# Changing a nanobody against a zebra mussel SAM domain

The target was a SAM domain-containing protein from the zebra mussel, Dreissena polymorpha, possibly represented by just one of its domains. The binder was a 125-residue nanobody.

Target sequence: MSALTPSSYLMTQILNTDQETQSTNMDKIKTLTMNEIGDILRLLKLDEYVETFKDNQVDGAILTSLERDDLVNELGMKKLQATRIFMYMSEGHIPK

Starting nanobody: DVQLVESGGGLVQPGGSLRLSCAASGRTSNIYAMGWFRQAPGKAREFVVAIDRDGNTKDAVSLEGRFTISRDNAKNTVYLQINSLRPEDTAVYYCASTWFVLGESSRRDDFFDYWGQGTLVTVSS

Modelled complex:
């Protein structure tokens, strides 16, 4: 994940979060419904894929199991569009 | 890293009103939504209300009508207006932020990543 920089500060933060406080961001995303995934797509300016994701029944559990190549090859996304989803899931990055 | 600082808590009489503030600082570009939770003595922390970047709000059904959230984007600040205060509103009120969209799951406190220290509201007759 892009938040895993080599600095010891970031490694300590990640380990403590995983063991002491809350679910990881991927664990939170896993619980999202198809409608909530659609809302994420709209937030990321990927509105054109909302129907495609719904037709393929992509909820949070499925989305978090996909790789970037799956988004490109199975859902017809461009590489940079798929990257936008992954940056959101890993870092909360929202364009603008 | 996001820091949240609440203010505006205090002692108030039943039927009164109070406005709480929550100022966000740090990496505020990672904030999609901000909201309020409260925890009364001996009770679990409960969701009150949240607002997203576009101004859409979600509130707790049981508190409908008395709790209004608003935001000032220029100051990265949200406000909670509490009207018609009752003794059961006595609680520590916590501001929280998340980078997730507001939906059914956004009423859960484990969807919020950053939390303030809380501000106490006491309603005494």
């Amino acid at each position: 994940m892009s938040a895993l920089t080599p600095s010891s500060y970031l490694m300590t933060q990640i380990l403590n979060t995983d063991q002491e406080t809350q679910s990881t961001n991927m664990d939170k995303i896993k619980t999202l419904t198809m409608n909530e995934i659609g809302d994420i797509l709209r937030l990321l300016k990927l509105d054109e894929y909302v129907e495609t994701f719904k037709d393929n029944q992509v909820d949070g559990a499925i989305l978090t199991s996909l790789e970037r190549d799956d988004l490109v090859n199975e859902l017809g996304m461009k590489k940079l569009q798929a990257t936008r989803i992954f940056m959101y899931m890993s870092e909360g990055h929202i364009p603008k | 890293d996001v820091q949240l600082v609440e203010s505006g808590g205090g002692l108030v009489q039943p039927g009164g009103s109070l406005r709480l503030s929550c100022a966000a600082s740090g990496r505020t570009s990672n904030i999609y939504a901000m909201g309020w939770f409260r925890q009364a003595p001996g009770k679990a922390r409960e969701f009150v209300v949240a607002i997203d970047r576009d101004g859409n709000t979600k509130d707790a059904v049981s508190l409908e009508g008395r709790f209004t959230i608003s935001r000032d984007n220029a100051k990265n600040t949200v406000y909670l207006q509490i009207n018609s205060l009752r003794p059961e509103d006595t609680a520590v009120y916590y501001c929280a932020s998340t980078w997730f969209v507001l939906g059914e799951s956004s009423r859960r406190d484990d969807f919020f990543d950053y939390w303030g220290q809380g501000t106490l509201v006491t309603v005494s007759s």

The site was mostly helical, spanning parts of target segments N25 to L43 and Y88 to I94 and mixing hydrophobic, polar and charged side chains. Numbering is sequential along each chain, without an antibody scheme. All structures and binding outcomes here came from computation, not experiment.

Each candidate was made from the running best and compared with it. The first running best was the starting nanobody, which had no reliable placement on the target.

## F100L+D110S+D113N

These changes in the binder's CDR3 loop were expected to hurt. They exchanged an aromatic ring for a smaller branched side chain and removed two negative charges. Neither version docked convincingly, so contacts could not explain the decline.

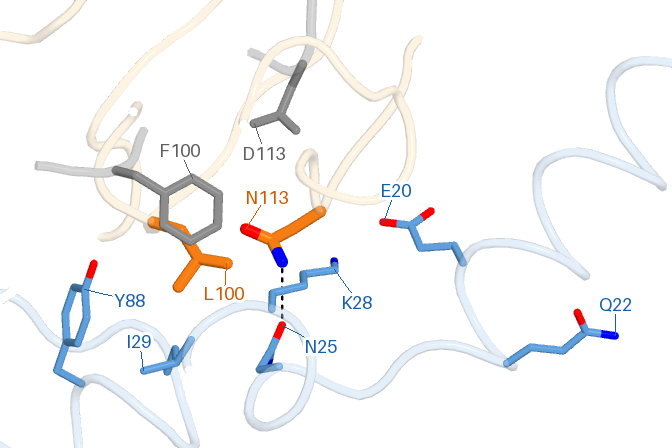
F100L and D113N near target N25, K28, I29 and Y88, with old side chains in gray, new ones in orange and target residues in blue. Dashes in these pictures mark polar contacts in a single prediction; a bond that most other predictions lack is treated as absent in the text.

## D110E+D113N

The predicted effect of this CDR3 pair was about neutral. Lengthening one acid and converting another to an amide left the placement uncertain, and the starting nanobody remained the running best.

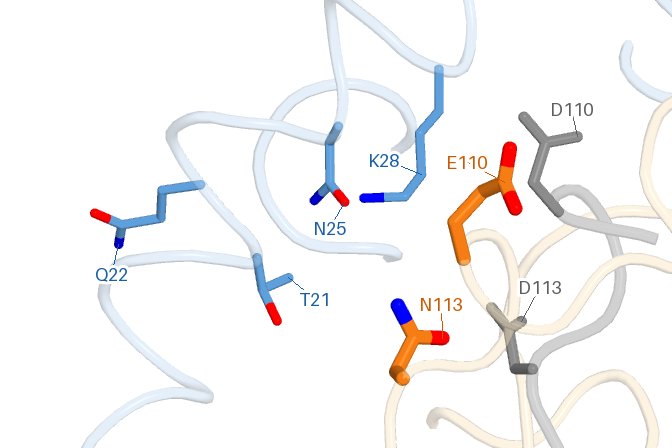
D110E and D113N with target T21, Q22, N25 and K28.

## R107G

R107G was expected neither to help nor to hurt. Removing this long, positive CDR3 side chain produced no dependable complex, and the change was set aside.

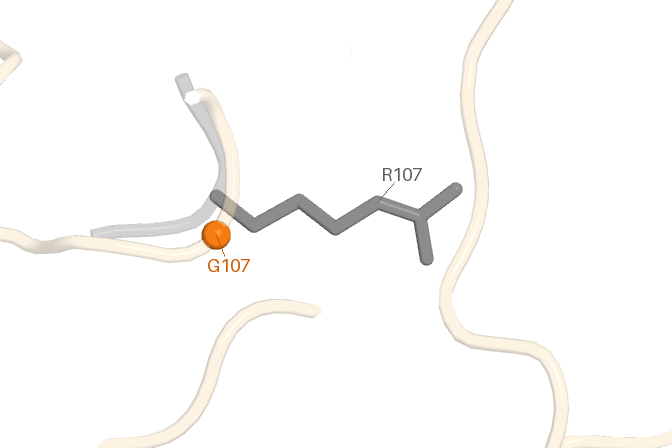
R107G, with no target residue in drawing range.

## L102I

With L102I, predicted binding stayed about the same. This CDR3 change only moved the branch point of a hydrophobic side chain. Docking remained unresolved, and it was not kept.

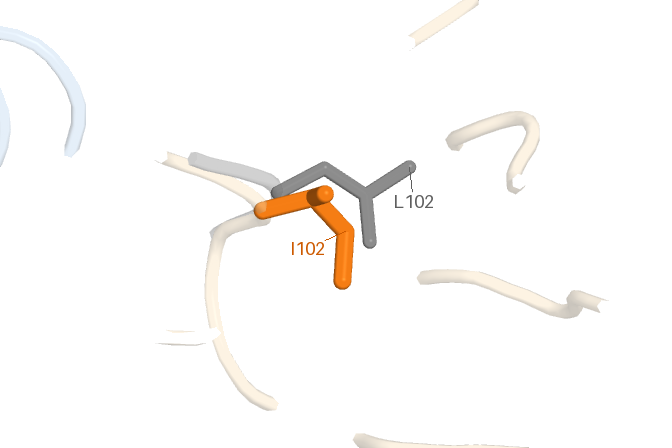
L102I, with no target residue near enough to show.

## S105V

The S105V candidate was expected to be a weaker binder. Valine removed a hydrogen-bonding hydroxyl from CDR3, but without a trustworthy pose the loss could not be traced to a contact.

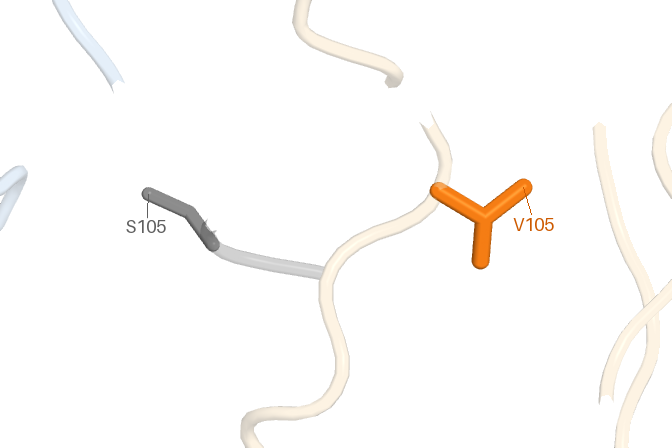
S105V, with the old binder overlaid on the new pose and no target residue in range.

## V101P+D113N

This CDR3 pair was predicted to stabilize the complex and became the running best. A defined pose emerged, with P101 resting against target D39 and I40, while N113 made no lasting contact.

Proline restricts the backbone and offers a compact nonpolar ring, so it may have shaped the loop to fit this helix. Neither change was tested alone, however, so the credit was shared.

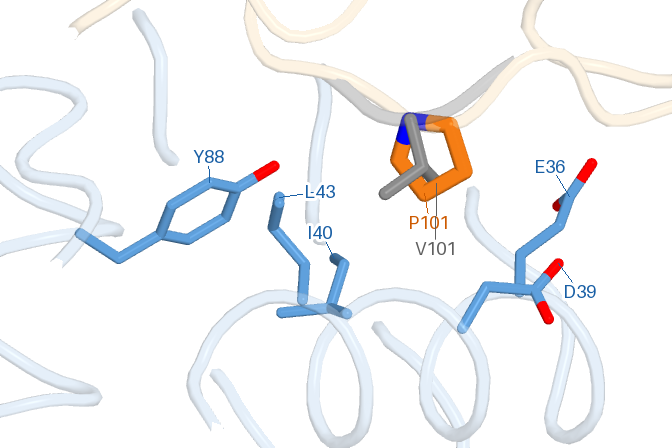
V101P with target E36, D39, I40, L43 and Y88.

## S29K+F100W

The predicted effect of S29K+F100W was strongly negative. Binder S29 in CDR1 had grazed target I94 and K96, and F100 in CDR3 had lain against target K28 and I29. Afterward, no reliable pose remained. Tryptophan may have been too bulky, or the new lysine may have been repelled by target K96.

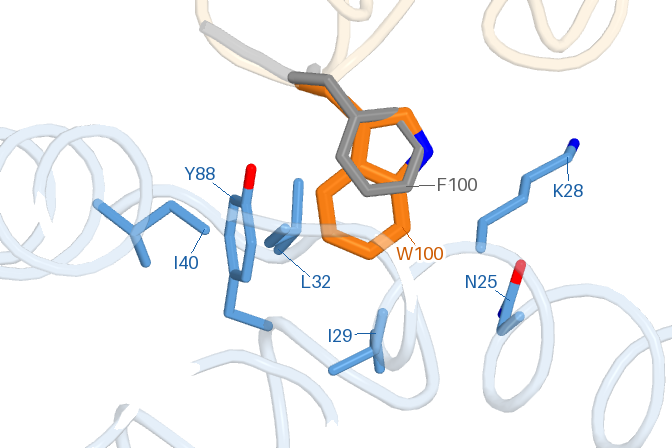
F100W with target N25, K28, I29, L32, I40 and Y88.

## R107G+F111Y+N113H

These CDR3 changes were expected to help greatly, and all were carried forward. F111 had contacted target K28 and L32, whereas Y111 lay against L32 and E36. H113 reached target K28, where asparagine had made no steady contact. Position 107 stayed out of contact.

Elsewhere, binder F100 gained packing on target L32 and Y88, and binder N30 hydrogen-bonded to the target's E91 backbone, although W99 lost a hydrogen bond to target N25. Tyrosine plausibly suited a border between hydrophobic and acidic surface, while histidine covered the lysine, but their separate contributions were unknown.

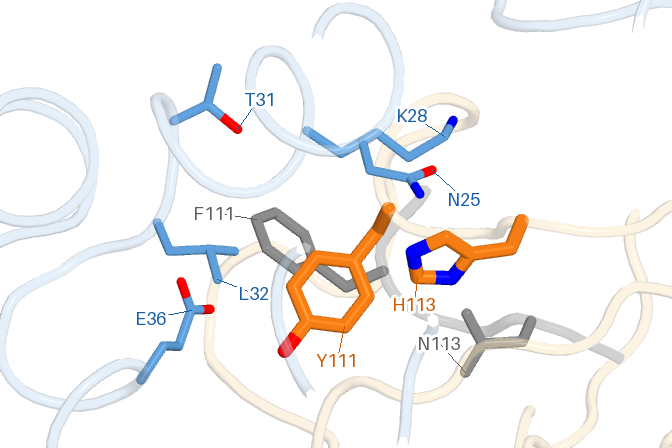
F111Y and N113H with target N25, K28, T31, L32 and E36.

## P101F

On its own, P101F was predicted to destabilize the complex severely. The CDR3 proline had nestled against target D39, I40 and L43, and with phenylalanine the pose became uncertain. Hydrophobicity alone was apparently not enough: the position seemed to need proline's small size, its backbone constraint or both.

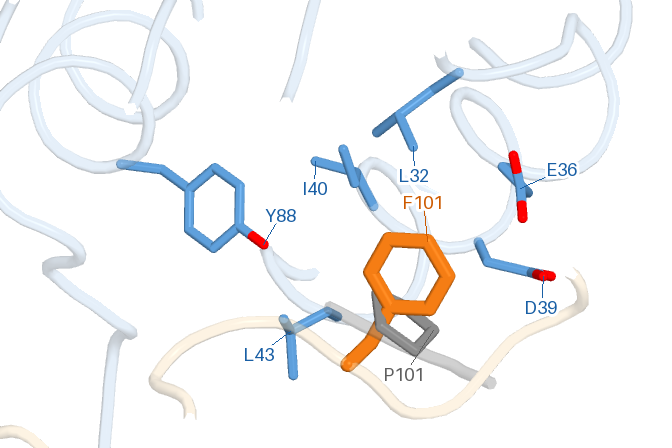
P101F with target L32, E36, D39, I40, L43 and Y88.

## E104D+S105A+D110A

This CDR3 candidate was expected to be a much weaker binder. Main-chain hydrogen bonds survived, from 104 and 105 to target E36 and from 110 to target K28. But the shorter D104 lost glutamate's hydrogen bond to target T33 and its packing on T33 and E36. A105 lacked serine's hydroxyl bond to E36, and P101 slipped off target L43.

These losses may have outweighed any relief from ending the close approach of two acids, binder E104 and target E36.

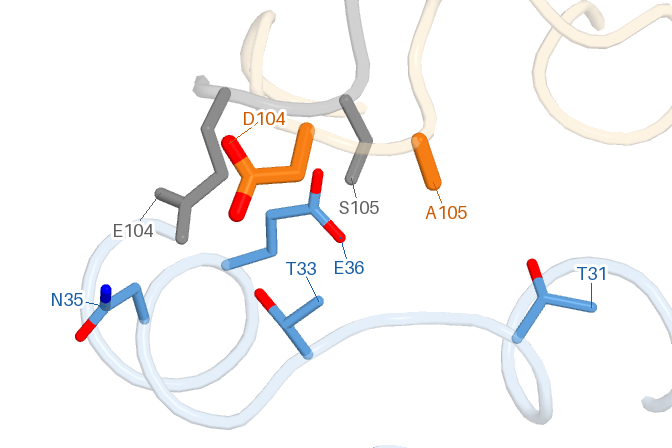
E104D and S105A with target T31, T33, N35 and E36.

## W99K+S105R

Together, these CDR3 changes were expected to hurt badly. W99 had spread across target N25, Y88, E91 and G92, and S105 had hydrogen-bonded to target E36. The candidate had no credible placement. Although the new positive charges might seem suited to the target's glutamates, flexible chains probably could not replace a broad ring and a small, close-fitting hydroxyl.

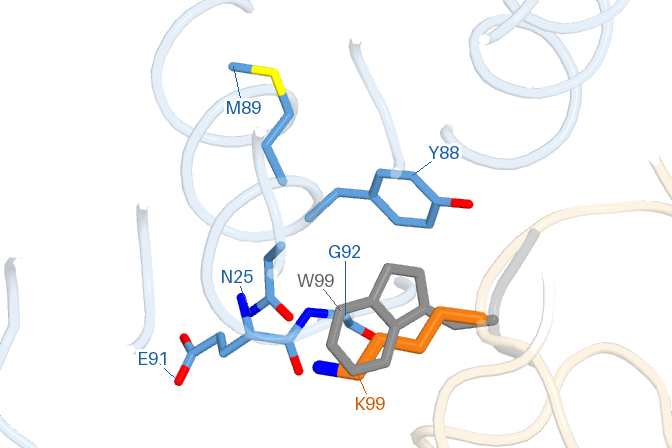
W99K, overlaid on the earlier design's pose, with target N25, Y88, M89, E91 and G92.

## W99L+P101L+Y114F

The predicted effect of this CDR3 trio was large and negative. L99 kept the main-chain hydrogen bond to target Y88 but none of tryptophan's packing. L101 touched target D39 and L43 but lost I40, and position 114 had no steady contact before or after. The leucines apparently preserved hydrophobic character without the required shapes.

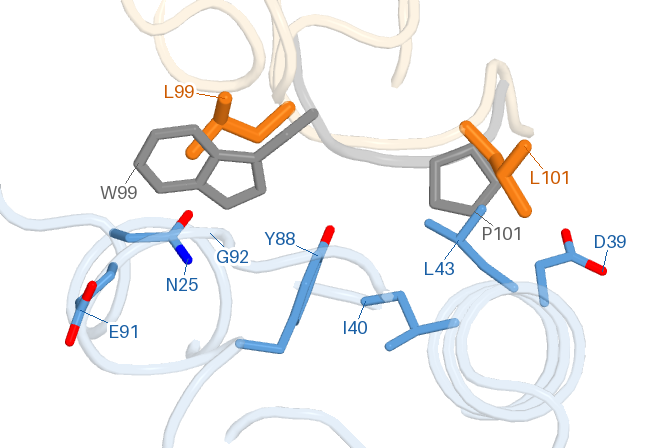
W99L and P101L with target N25, D39, I40, L43, Y88, E91 and G92.

## N30G+E104G+Y111F

These changes were predicted to destabilize the complex markedly. In CDR1, G30 lost asparagine's hydrogen bond to the target's E91 backbone and only brushed G92 and I94. In CDR3, G104 lost its hold on target T33 and scarcely met E36, while F111 moved from target L32 and E36 to K28.

The pose shifted. Despite new contacts, including binder R53 on target L43, F100 left target L32 and Y88, and W99 left N25. The removed polar groups may have helped hold the aromatic rings in register.

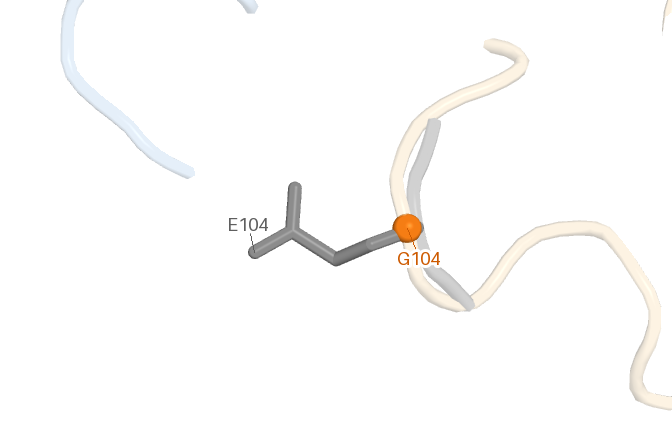
E104G, with the old binder overlaid on the new pose and no target residue close enough to appear.

## D110Q+F112E

A much weaker binder was expected from D110Q+F112E. Both CDR3 residues had hydrogen-bonded to target K28 through their main chains, and the candidate no longer docked reliably. Side-chain changes do not remove those backbone groups, so the cause may have been indirect, such as F112 having supported the loop's fold.

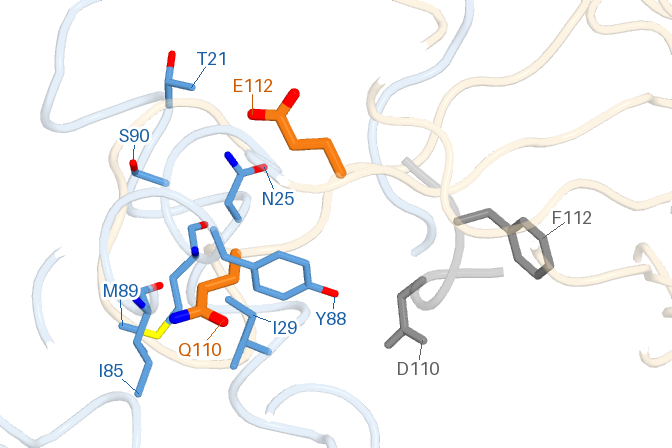
D110Q and F112E, overlaid on the earlier design's pose, with target residues including N25, I29 and Y88.

## D109F

D109F was expected to help, and it gave the new running best. Neither aspartate nor phenylalanine at this CDR3 position touched the target consistently, but the W99 side chain gained a hydrogen bond to the backbone of target Y88. Replacing a charge with a ring may have settled the loop, though the contacts did not reveal how.

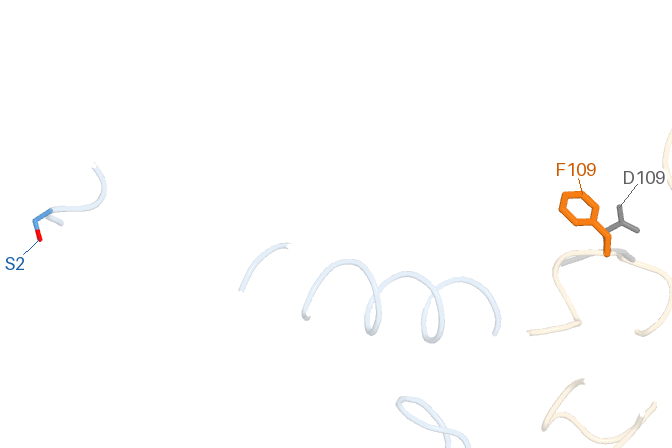
D109F with target S2.

## R53L+W99Y+Y111V

This combination was expected to hurt substantially. R53 in CDR2 had only skimmed target L43. In CDR3, W99 had packed around and hydrogen-bonded to target Y88, and Y111 had covered target L32 and E36. No dependable pose survived. Tyrosine lacks tryptophan's ring NH and valine has little reach, either of which could have loosened the interface.

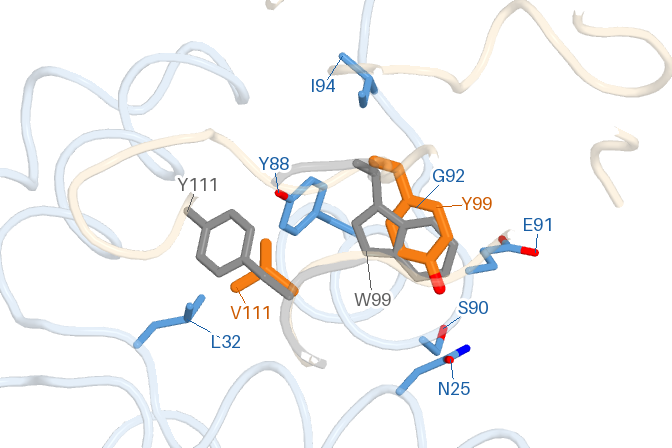
W99Y and Y111V, overlaid on the earlier design's pose, with target residues including N25, L32, Y88 and E91.

## N30S+R53W+H113N

The predicted effect of these changes, one in each CDR, was sharply negative. Binder N30 had engaged target E91 and G92, R53 had grazed target L43, and H113 had leaned on target K28. The placement became uncertain. Serine may have been too short, tryptophan too bulky, or asparagine a poor cover for the lysine.

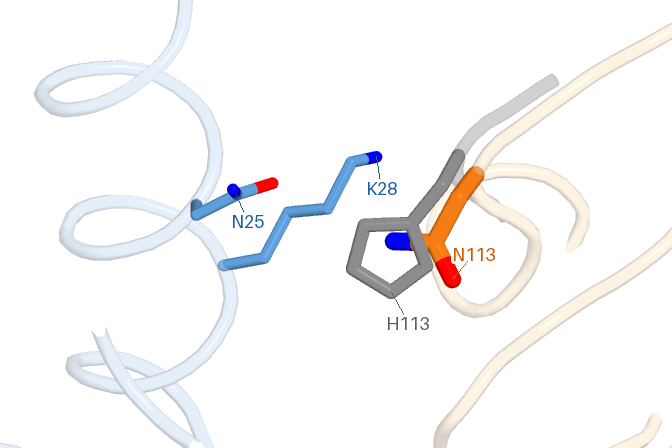
H113N with target N25 and K28.

## S105N+Y111H

This CDR3 pair was predicted to destabilize the complex considerably. N105 reached the backbone of target T31 and packed on E36, but lost serine's side-chain bond to E36. The smaller, more polar H111 only brushed target L32 and E36. Binder N30 came off target G92, and E104 drew away from E36. The new contacts apparently did not repay the lost fit.

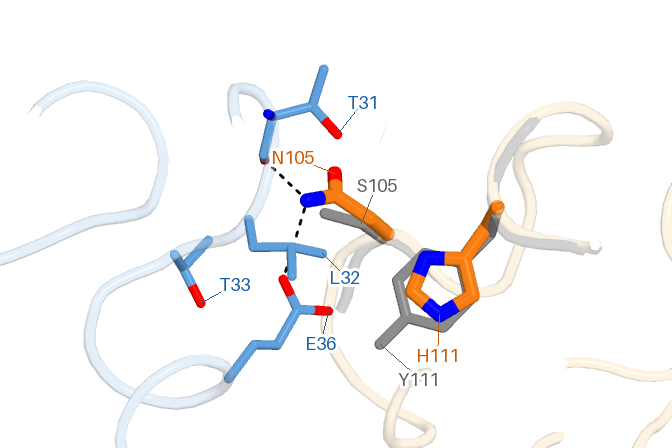
S105N and Y111H, with the old binder overlaid on the new pose, beside target T31, L32, T33 and E36.

## F100Y+S105N

This CDR3 candidate was expected to bind far more weakly. Y100 kept phenylalanine's packing and added hydrogen bonds to target N25 and the I29 backbone. N105 kept its bonds to target E36 and added contacts there and at T31, while H113 bonded to target N25.

However, binder N30 and W99 lost their bonds to the target backbone at E91 and Y88, and E104 again lost packing on E36. The new bonds may have pulled the loops out of register, or failed to repay the cost of stripping water from polar groups.

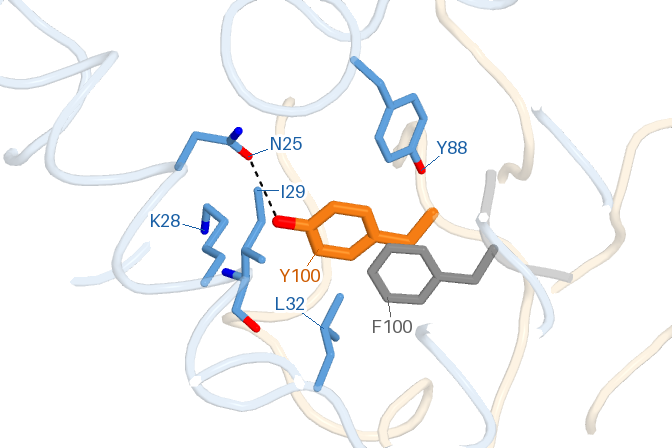
F100Y with target N25, K28, I29, L32 and Y88.

## The final design

The overall best was the D109F candidate, carrying V101P+R107G+D109F+F111Y+D113H relative to the start. It had a confidently modelled interface and was expected to be a far stronger binder.

Final sequence: DVQLVESGGGLVQPGGSLRLSCAASGRTSNIYAMGWFRQAPGKAREFVVAIDRDGNTKDAVSLEGRFTISRDNAKNTVYLQINSLRPEDTAVYYCASTWFPLGESSGRFDYFHYWGQGTLVTVSS

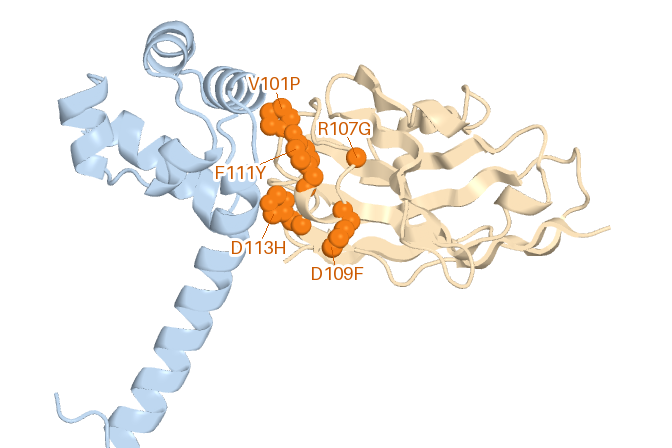
The final complex, with the target in pale blue, the binder in pale orange and side chains that differ from the start as orange spheres.

## What this target wants

The predictions favored a CDR3 built around shaped nonpolar side chains: tryptophan at 99 against target Y88 and its neighbors, phenylalanine at 100 against K28, I29, L32 and Y88, and compact proline at 101 against D39, I40 and L43. Tyrosine at 111 spanned target L32 and E36, while histidine at 113 and the main chain of 112 met K28.

Around these, the favored design used polar groups of matching reach: E104 to target T33, S105 to target E36, and N30 to the target's E91 backbone. Binder R27 also formed a salt bridge with target E91, binder Y32 lay on L43, and R108 bonded to T31, though none of these three was varied. Away from direct contact, phenylalanine was preferred to aspartate at 109.

The predictions argued against a large ring at 101, smaller side chains at 99, 104 or 111, and new hydrogen bonds gained at the expense of existing ones. Of these warnings, only the first rested on a change tested alone.